User: The target is a 4Fe-4S single cluster protein from the Terrabacteria group.

Target sequence: MSAGGTALHVDWTRCRGRGLCTELFAERLARDEWGYPIARDGSGTRDVPVLPGERDAAADAVAMCPLQALRLVER

Starting antibody Fv, numbered sequentially along each chain (H: heavy, L: light): VH: QVQLVQSGPEVKKPGTSMKISCKASGFTPIVRAVQWVRQARGQRLEWIGWILLSNGRTNYAQKFQERVTITRDMSTSTAYMELSSLRSEDTAVYYCAASTSLGPDYDYWGQGTLVTVSS VL: DIQMTQSPSSLSASVGDRVTITCRASQSIDIYLNWYQQKPGRAPKLLIYAADSLASGVPSRFSGSGSGTDFTLTISSLQPEDFATYYCQQLYEYPYTFGQGTKLEIK

In silico complex, binder last:
Amino acid sequence: MSAGGTALHVDWTRCRGRGLCTELFAERLARDEWGYPIARDGSGTRDVPVLPGERDAAADAVAMCPLQALRLVER
Amino acid sequence: QVQLVQSGPEVKKPGTSMKISCKASGFTPIVRAVQWVRQARGQRLEWIGWILLSNGRTNYAQKFQERVTITRDMSTSTAYMELSSLRSEDTAVYYCAASTSLGPDYDYWGQGTLVTVSS
Amino acid sequence: DIQMTQSPSSLSASVGDRVTITCRASQSIDIYLNWYQQKPGRAPKLLIYAADSLASGVPSRFSGSGSGTDFTLTISSLQPEDFATYYCQQLYEYPYTFGQGTKLEIK
Repeated sequence: MSAGGTALHVDWTRCRGRGLCTELFAERLARDEWGYPIARDGSGTRDVPVLPGERDAAADAVAMCPLQALRLVER
Repeated sequence: QVQLVQSGPEVKKPGTSMKISCKASGFTPIVRAVQWVRQARGQRLEWIGWILLSNGRTNYAQKFQERVTITRDMSTSTAYMELSSLRSEDTAVYYCAASTSLGPDYDYWGQGTLVTVSS
Repeated sequence: DIQMTQSPSSLSASVGDRVTITCRASQSIDIYLNWYQQKPGRAPKLLIYAADSLASGVPSRFSGSGSGTDFTLTISSLQPEDFATYYCQQLYEYPYTFGQGTKLEIK
């Protein structure tokens, strides 16, 4: 658990590529060619790593997603 | 549970400003953002904008961009909305609504604040 | 701005009736659609988000459907507490516009 840290989980069955999360968590997320969030560093495609200093931005992205397609997971 | 309590009703003259508050209280879920919506008597709801409590970032409907300022105070979990250059058509009930880490947007609403603009 | 048009503007119904209210968007909004219930003098209450997802604590007699431009709110068996005005709202792009409302009255 402590070694894994926080990740932002994208529920691909709900996400429709509105892309607000990539505006709110721009440091970590970019949009792909269809508008879906992807990690800027090319790491995870479903569970995007979140650094401790990035937790507010990630939590904001979760809270503001109109489809509730995001959640924070702890490892 | 989250509760949103808004400041009381205001009566204002045209050309002045009004500023209303929306205080979030309750232990869980944590409020991440506050959205502002208004409703004139007998009219549809109208979205004004939102603010993130974490960093103060805002987004406003273009209609209000030149006149609205939404701010927050992290220490009190309070958002504020100020509307300047008031006109009679700004007479409405103003609502705040919360976005939280655990629930859908607009799941928690303040009680509303009547702002009346008359000469 | 995306315009949201509701139908009908008002209707009368009896307790126990099945009621259907529609909302049409001026362009595709995919499933970015919320439904709200509002009683006089009260703040709106979220019923449905993401077109068809029931908000917490909302009775299962409420359901939503649709995607793209055409959406429906259904109350399967109307109860006395369901007489209110209902609004749709799109969350596809700013500003997040609302429909004009549907007033549901007791017959």

None of these binders has been made or tested, so all structures and binding effects are predictions.

For the first round, would ordering L:Glu93Pro give me a better binder than I have now?

Reply: No, the prediction is an equivalent binder. L:Glu93, in CDR-L3, only grazes the target's Arg18, and proline makes no lasting contact, so there seems to be little to lose. The starting sequence remains the working design.

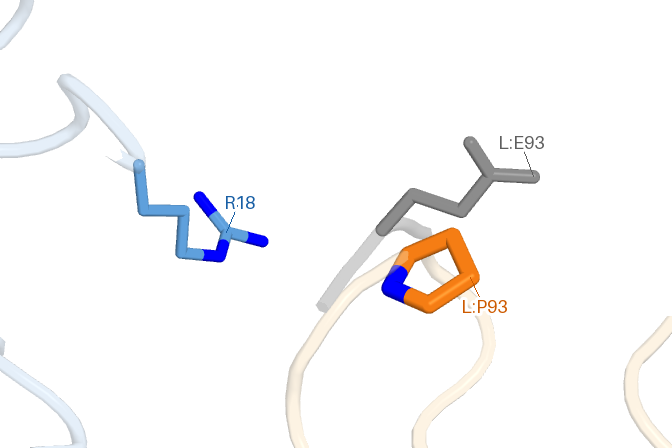
L:Glu93Pro near the target's Arg18, with the old side chain in gray, the new one in orange and target residues in blue. Throughout, dashed lines are the polar contacts of just the one model drawn; the text follows the consensus of the predictions, so the two can differ.

User: Would H:Ser54Tyr make the binder better?

Reply: Probably not; predicted binding looks unchanged. In CDR-H2, H:Ser54 rests against the target's Asp56 and hydrogen-bonds to its Asp60. Tyrosine keeps the packing but drops the bond, which may be dispensable or offset by the larger ring. Serine stays.

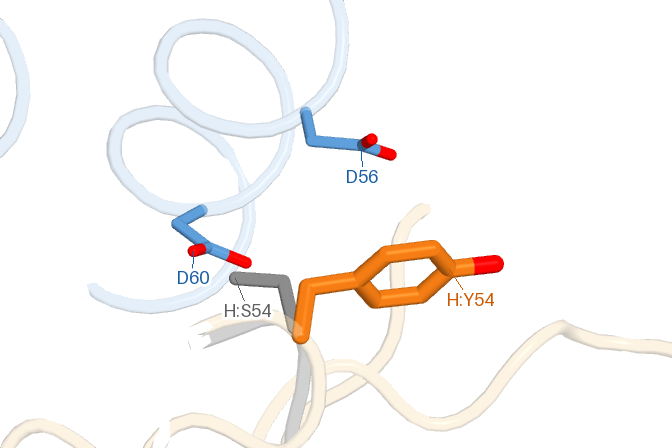
H:Ser54Tyr with the target's Asp56 and Asp60.

User: Does the L:Tyr32Lys variant gain or lose affinity compared with the working design?

Reply: It is predicted to lose affinity. L:Tyr32, in CDR-L1, lies against the target's Arg16, Arg18, Pro66 and Leu67 and hydrogen-bonds to the Arg18 backbone. Lysine bonds to the Arg16 backbone instead and loses touch with Pro66. It also puts a positive charge beside the arginines, a likely source of repulsion. The mutation is dropped.

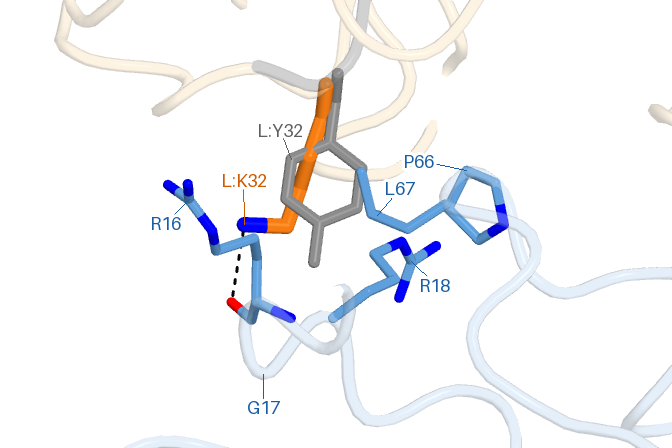
L:Tyr32Lys among the target's Arg16, Gly17, Arg18, Pro66 and Leu67.

User: What is the expected affinity change for L:Asp30Val?

Reply: None to speak of is expected. L:Asp30, in CDR-L1, packs against the target's Arg16 and forms a salt bridge with it, while valine keeps only the packing. The bridge may be worth little because water competes for both charges. Aspartate stays.

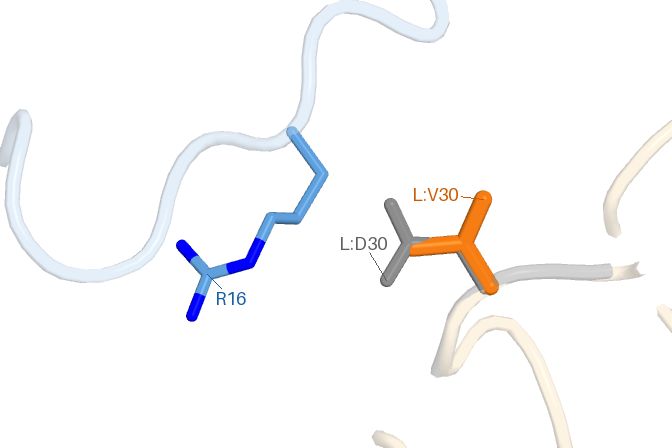
L:Asp30Val beside the target's Arg16.

User: Does binding survive L:Tyr96Asp intact?

Reply: Yes, and it is predicted to improve. L:Tyr96, in CDR-L3, hydrogen-bonds to the target's Arg18, whereas aspartate has no stable contact, so the contacts don't explain the gain. A negative charge near that arginine could help from a distance, or removing the ring could ease crowding. L:Asp96 joins the working design.

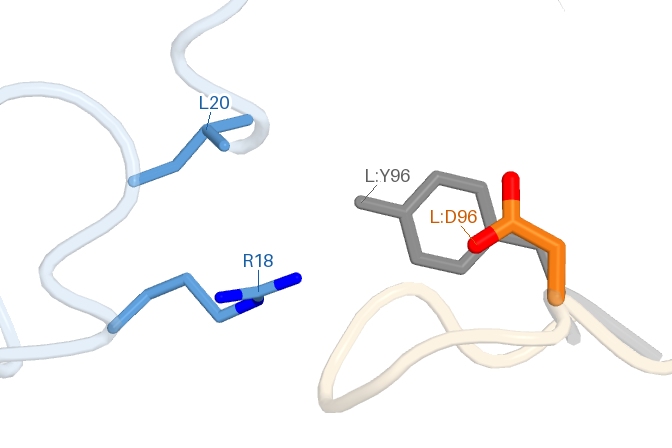
L:Tyr96Asp with the target's Arg18 and Leu20.

User: Would ordering H:Gly103His get me a better binder?

Reply: No, it is modelled as an equivalent one. The backbone of H:Gly103, in CDR-H3, hydrogen-bonds to the target's Gln68. Histidine loses that bond and makes no consistent contact in its place, which suggests the bond contributes little. Glycine is kept.

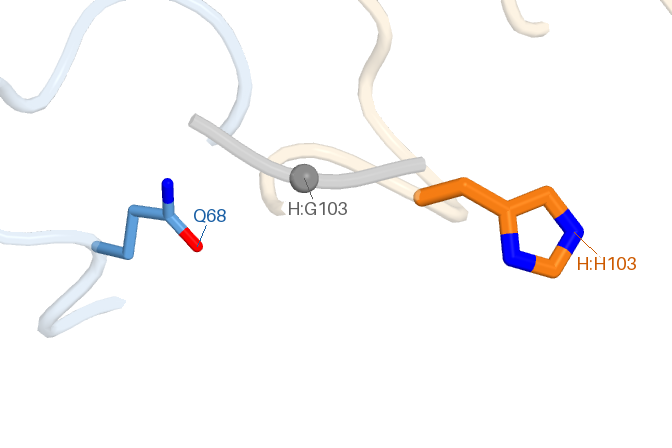
H:Gly103His near the target's Gln68.

User: Would L:Tyr32Val improve the binder?

Reply: Probably, yes; predicted binding is stronger. Valine gives up the tyrosine's contacts with the target's Arg16 and Arg18, including the hydrogen bond, and keeps those with Pro66 and Leu67. Taken with the lysine result, this suggests that the position suits a compact, uncharged side chain against that nonpolar pair. The working design now carries L:Val32 along with L:Asp96.

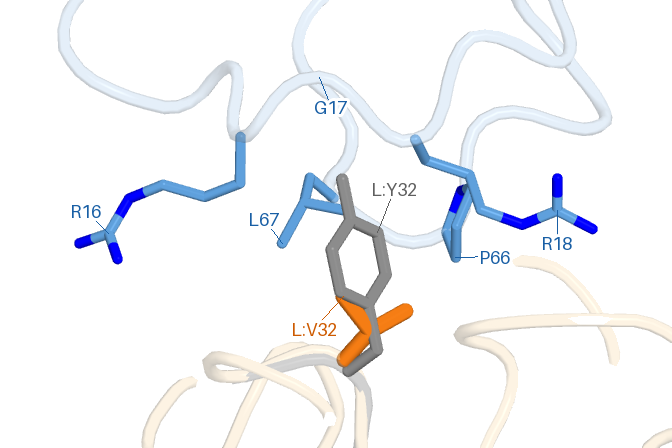
L:Tyr32Val among the target's Arg16, Gly17, Arg18, Pro66 and Leu67.

User: Does H:Thr100Lys gain or lose affinity against that design?

Reply: It loses affinity in the prediction. Threonine and lysine alike only brush the target's Ala63 from this CDR-H3 position, so the contacts offer no explanation. The added charge, or an effect on the loop's shape, might be responsible. Threonine stays.

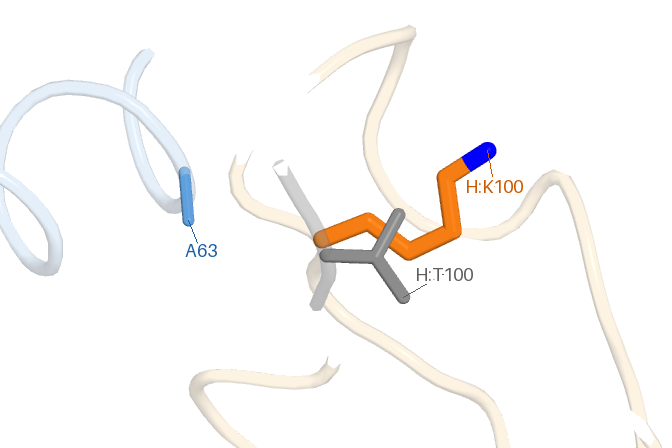
H:Thr100Lys near the target's Ala63.

User: What change in affinity should I expect from H:Gly103Thr?

Reply: A decrease is predicted. In the current working design, H:Gly103 makes only glancing contact with the target's Ala63 and Gln68, and threonine holds on to neither. Elsewhere, H:Ser101 gains packing against the target's Ala59 and Val62, and the H:Pro104 backbone bonds to Gln68, yet these don't make up the loss.

Histidine was tolerated here, though before L:Val32 came in, so the trouble may be threonine's branching next to the backbone, which could reshape the loop. Glycine remains.

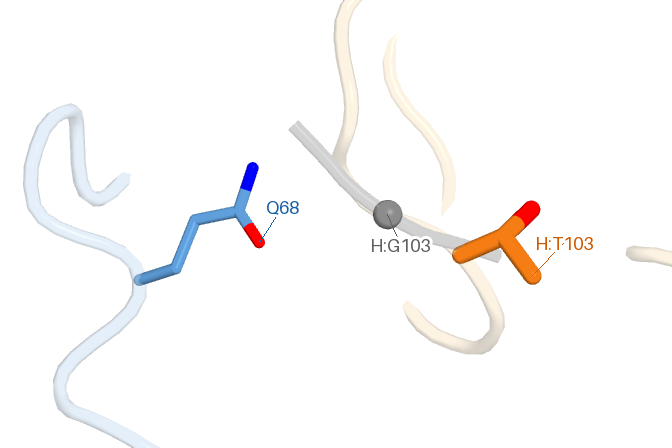
H:Gly103Thr near the target's Gln68.

User: Does binding come through H:Ala33Glu intact?

Reply: No, it is predicted to weaken sharply. H:Ala33, in CDR-H1, sits against the target's Met64. The glutamate variant cannot be placed on the target with any confidence, so its contacts are unknown. A plausible reading is that a longer, charged side chain doesn't fit a snug, nonpolar spot. Alanine stays.

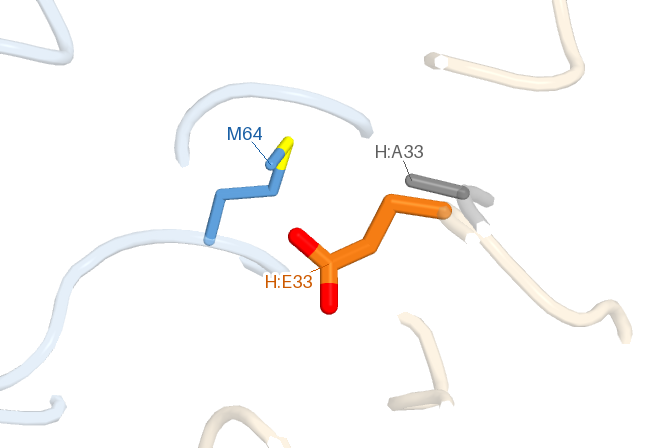
H:Ala33Glu beside the target's Met64, with the variant laid onto the earlier design's pose.

User: If I order H:Arg32Lys, do I get a better binder?

Reply: No, a far worse one is predicted. From CDR-H1, H:Arg32 forms salt bridges with the target's Asp56 and Asp60, hydrogen-bonds to the Asp56 backbone, and packs along Ala59, Asp60 and Ala63. Lysine keeps only the packing with the alanines. In CDR-H3, H:Pro104 also comes away from the target's Gln68, while H:Gly103 gains a backbone bond to it.

Positive charge alone is apparently not enough. Arginine reaches farther, and its flat guanidinium group can donate hydrogen bonds to several partners at once. It stays in the working design.

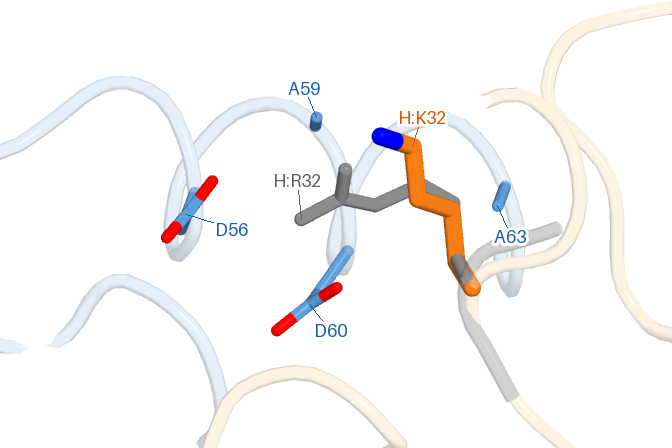
H:Arg32Lys with the target's Asp56, Ala59, Asp60 and Ala63.

User: Would L:Tyr92Asn make for a better binder?

Reply: Probably not; it looks unchanged in the prediction. L:Tyr92, in CDR-L3, hydrogen-bonds to the target's Arg18 through its own backbone, and asparagine does the same. The ring therefore seems unnecessary, but the mutation brings no gain and is not carried forward.

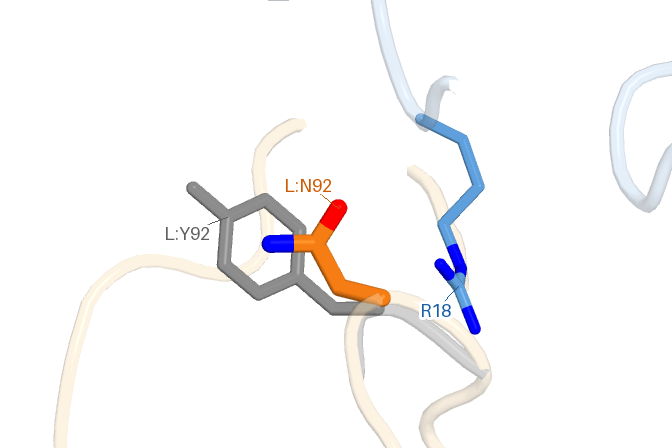
L:Tyr92Asn beside the target's Arg18.

User: Is affinity gained or lost with L:Tyr92Pro?

Reply: It is lost, and the predicted loss is large. The backbone bond to the target's Arg18 persists, and H:Arg57 even gains a salt bridge with the target's Glu23, so the contacts don't account for it. Proline restricts the backbone and removes its amide hydrogen, which may strain CDR-L3 in a way asparagine does not. Tyrosine stays.

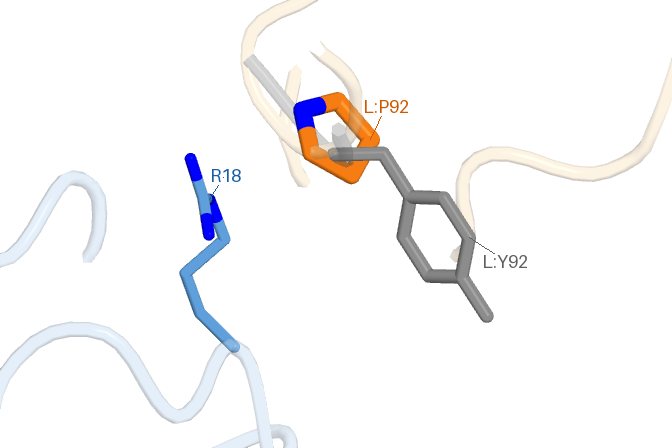
L:Tyr92Pro beside the target's Arg18.

User: What is the expected effect of L:Tyr92Phe on affinity?

Reply: Essentially no change is expected. Phenylalanine lacks only the hydroxyl and preserves the backbone bond to the target's Arg18. H:Gly103 picks up a backbone bond to the target's Gln68, to no evident benefit. Backbone geometry seems to matter more at L:92 than the side chain does. The working design is unchanged.

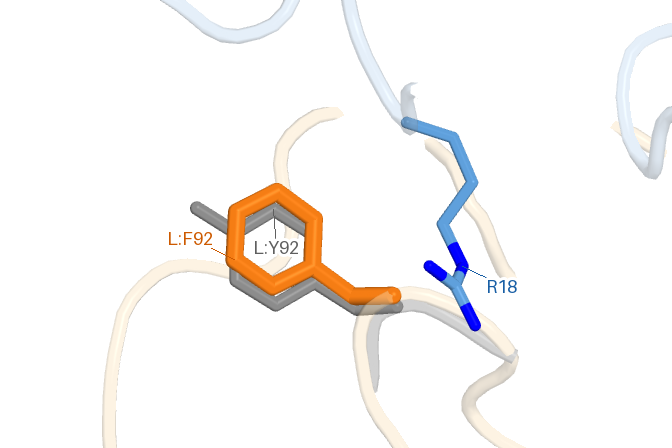
L:Tyr92Phe beside the target's Arg18.

User: Does binding hold up under L:Tyr94Ser?

Reply: No, it is predicted to weaken. In the working design, L:Tyr94 in CDR-L3 leans on the target's Leu20. Serine loses that contact and merely skims the target's Arg18, and H:Gly103 again bonds to the target's Gln68 without rescuing the variant. The likely cost is the loss of a broad ring covering the leucine. Tyrosine is kept.

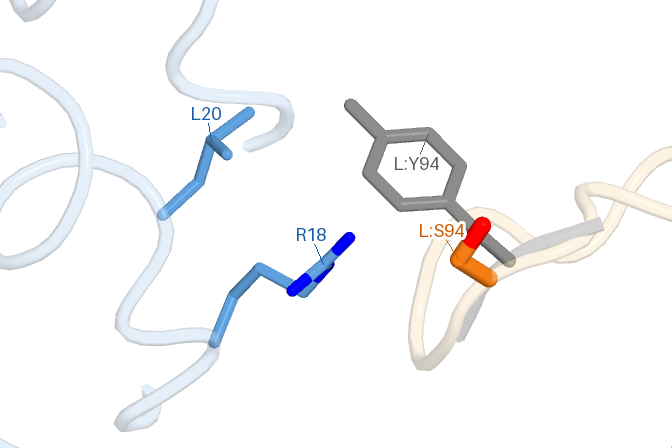
L:Tyr94Ser with the target's Arg18 and Leu20.

User: Which design is best overall, and what does this target want from a binder?

Reply: The best is the working design with L:Tyr96Asp and L:Tyr32Val. It is predicted to bind far better than the starting antibody, and its interface is modelled with confidence.

Final sequences: VH: QVQLVQSGPEVKKPGTSMKISCKASGFTPIVRAVQWVRQARGQRLEWIGWILLSNGRTNYAQKFQERVTITRDMSTSTAYMELSSLRSEDTAVYYCAASTSLGPDYDYWGQGTLVTVSS VL: DIQMTQSPSSLSASVGDRVTITCRASQSIDIVLNWYQQKPGRAPKLLIYAADSLASGVPSRFSGSGSGTDFTLTISSLQPEDFATYYCQQLYEYPDTFGQGTKLEIK

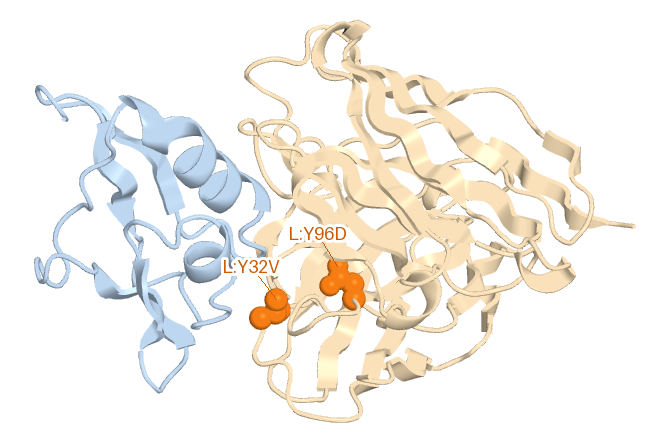
The final complex, with the target in pale blue, the binder in pale orange and the side chains that differ from the start as orange spheres.

On the target's helical surface, the predictions favor arginine at H:32 to engage Asp56 and Asp60, and a small nonpolar residue at H:33 against Met64. H:Trp50 also covers Met64, and H:Leu52 meets the target's Leu24 and Asp60, though neither was varied. At L:94, they favor a large ring over the target's Leu20.

Along the target's loops, they favor a compact hydrophobic side chain at L:32 against Pro66 and Leu67, aspartate over tyrosine at L:96, and a backbone at L:92 that can bond to Arg18 without strain. L:30, L:93 and H:54 each tolerate the substitution tried, as L:92 does asparagine and phenylalanine.

The predictions argue against lysine at H:32, L:32 or H:100, glutamate at H:33, threonine at H:103, proline at L:92 and serine at L:94. Extra contacts alone are a poor guide, since both predicted gains come from smaller side chains that give up a hydrogen bond.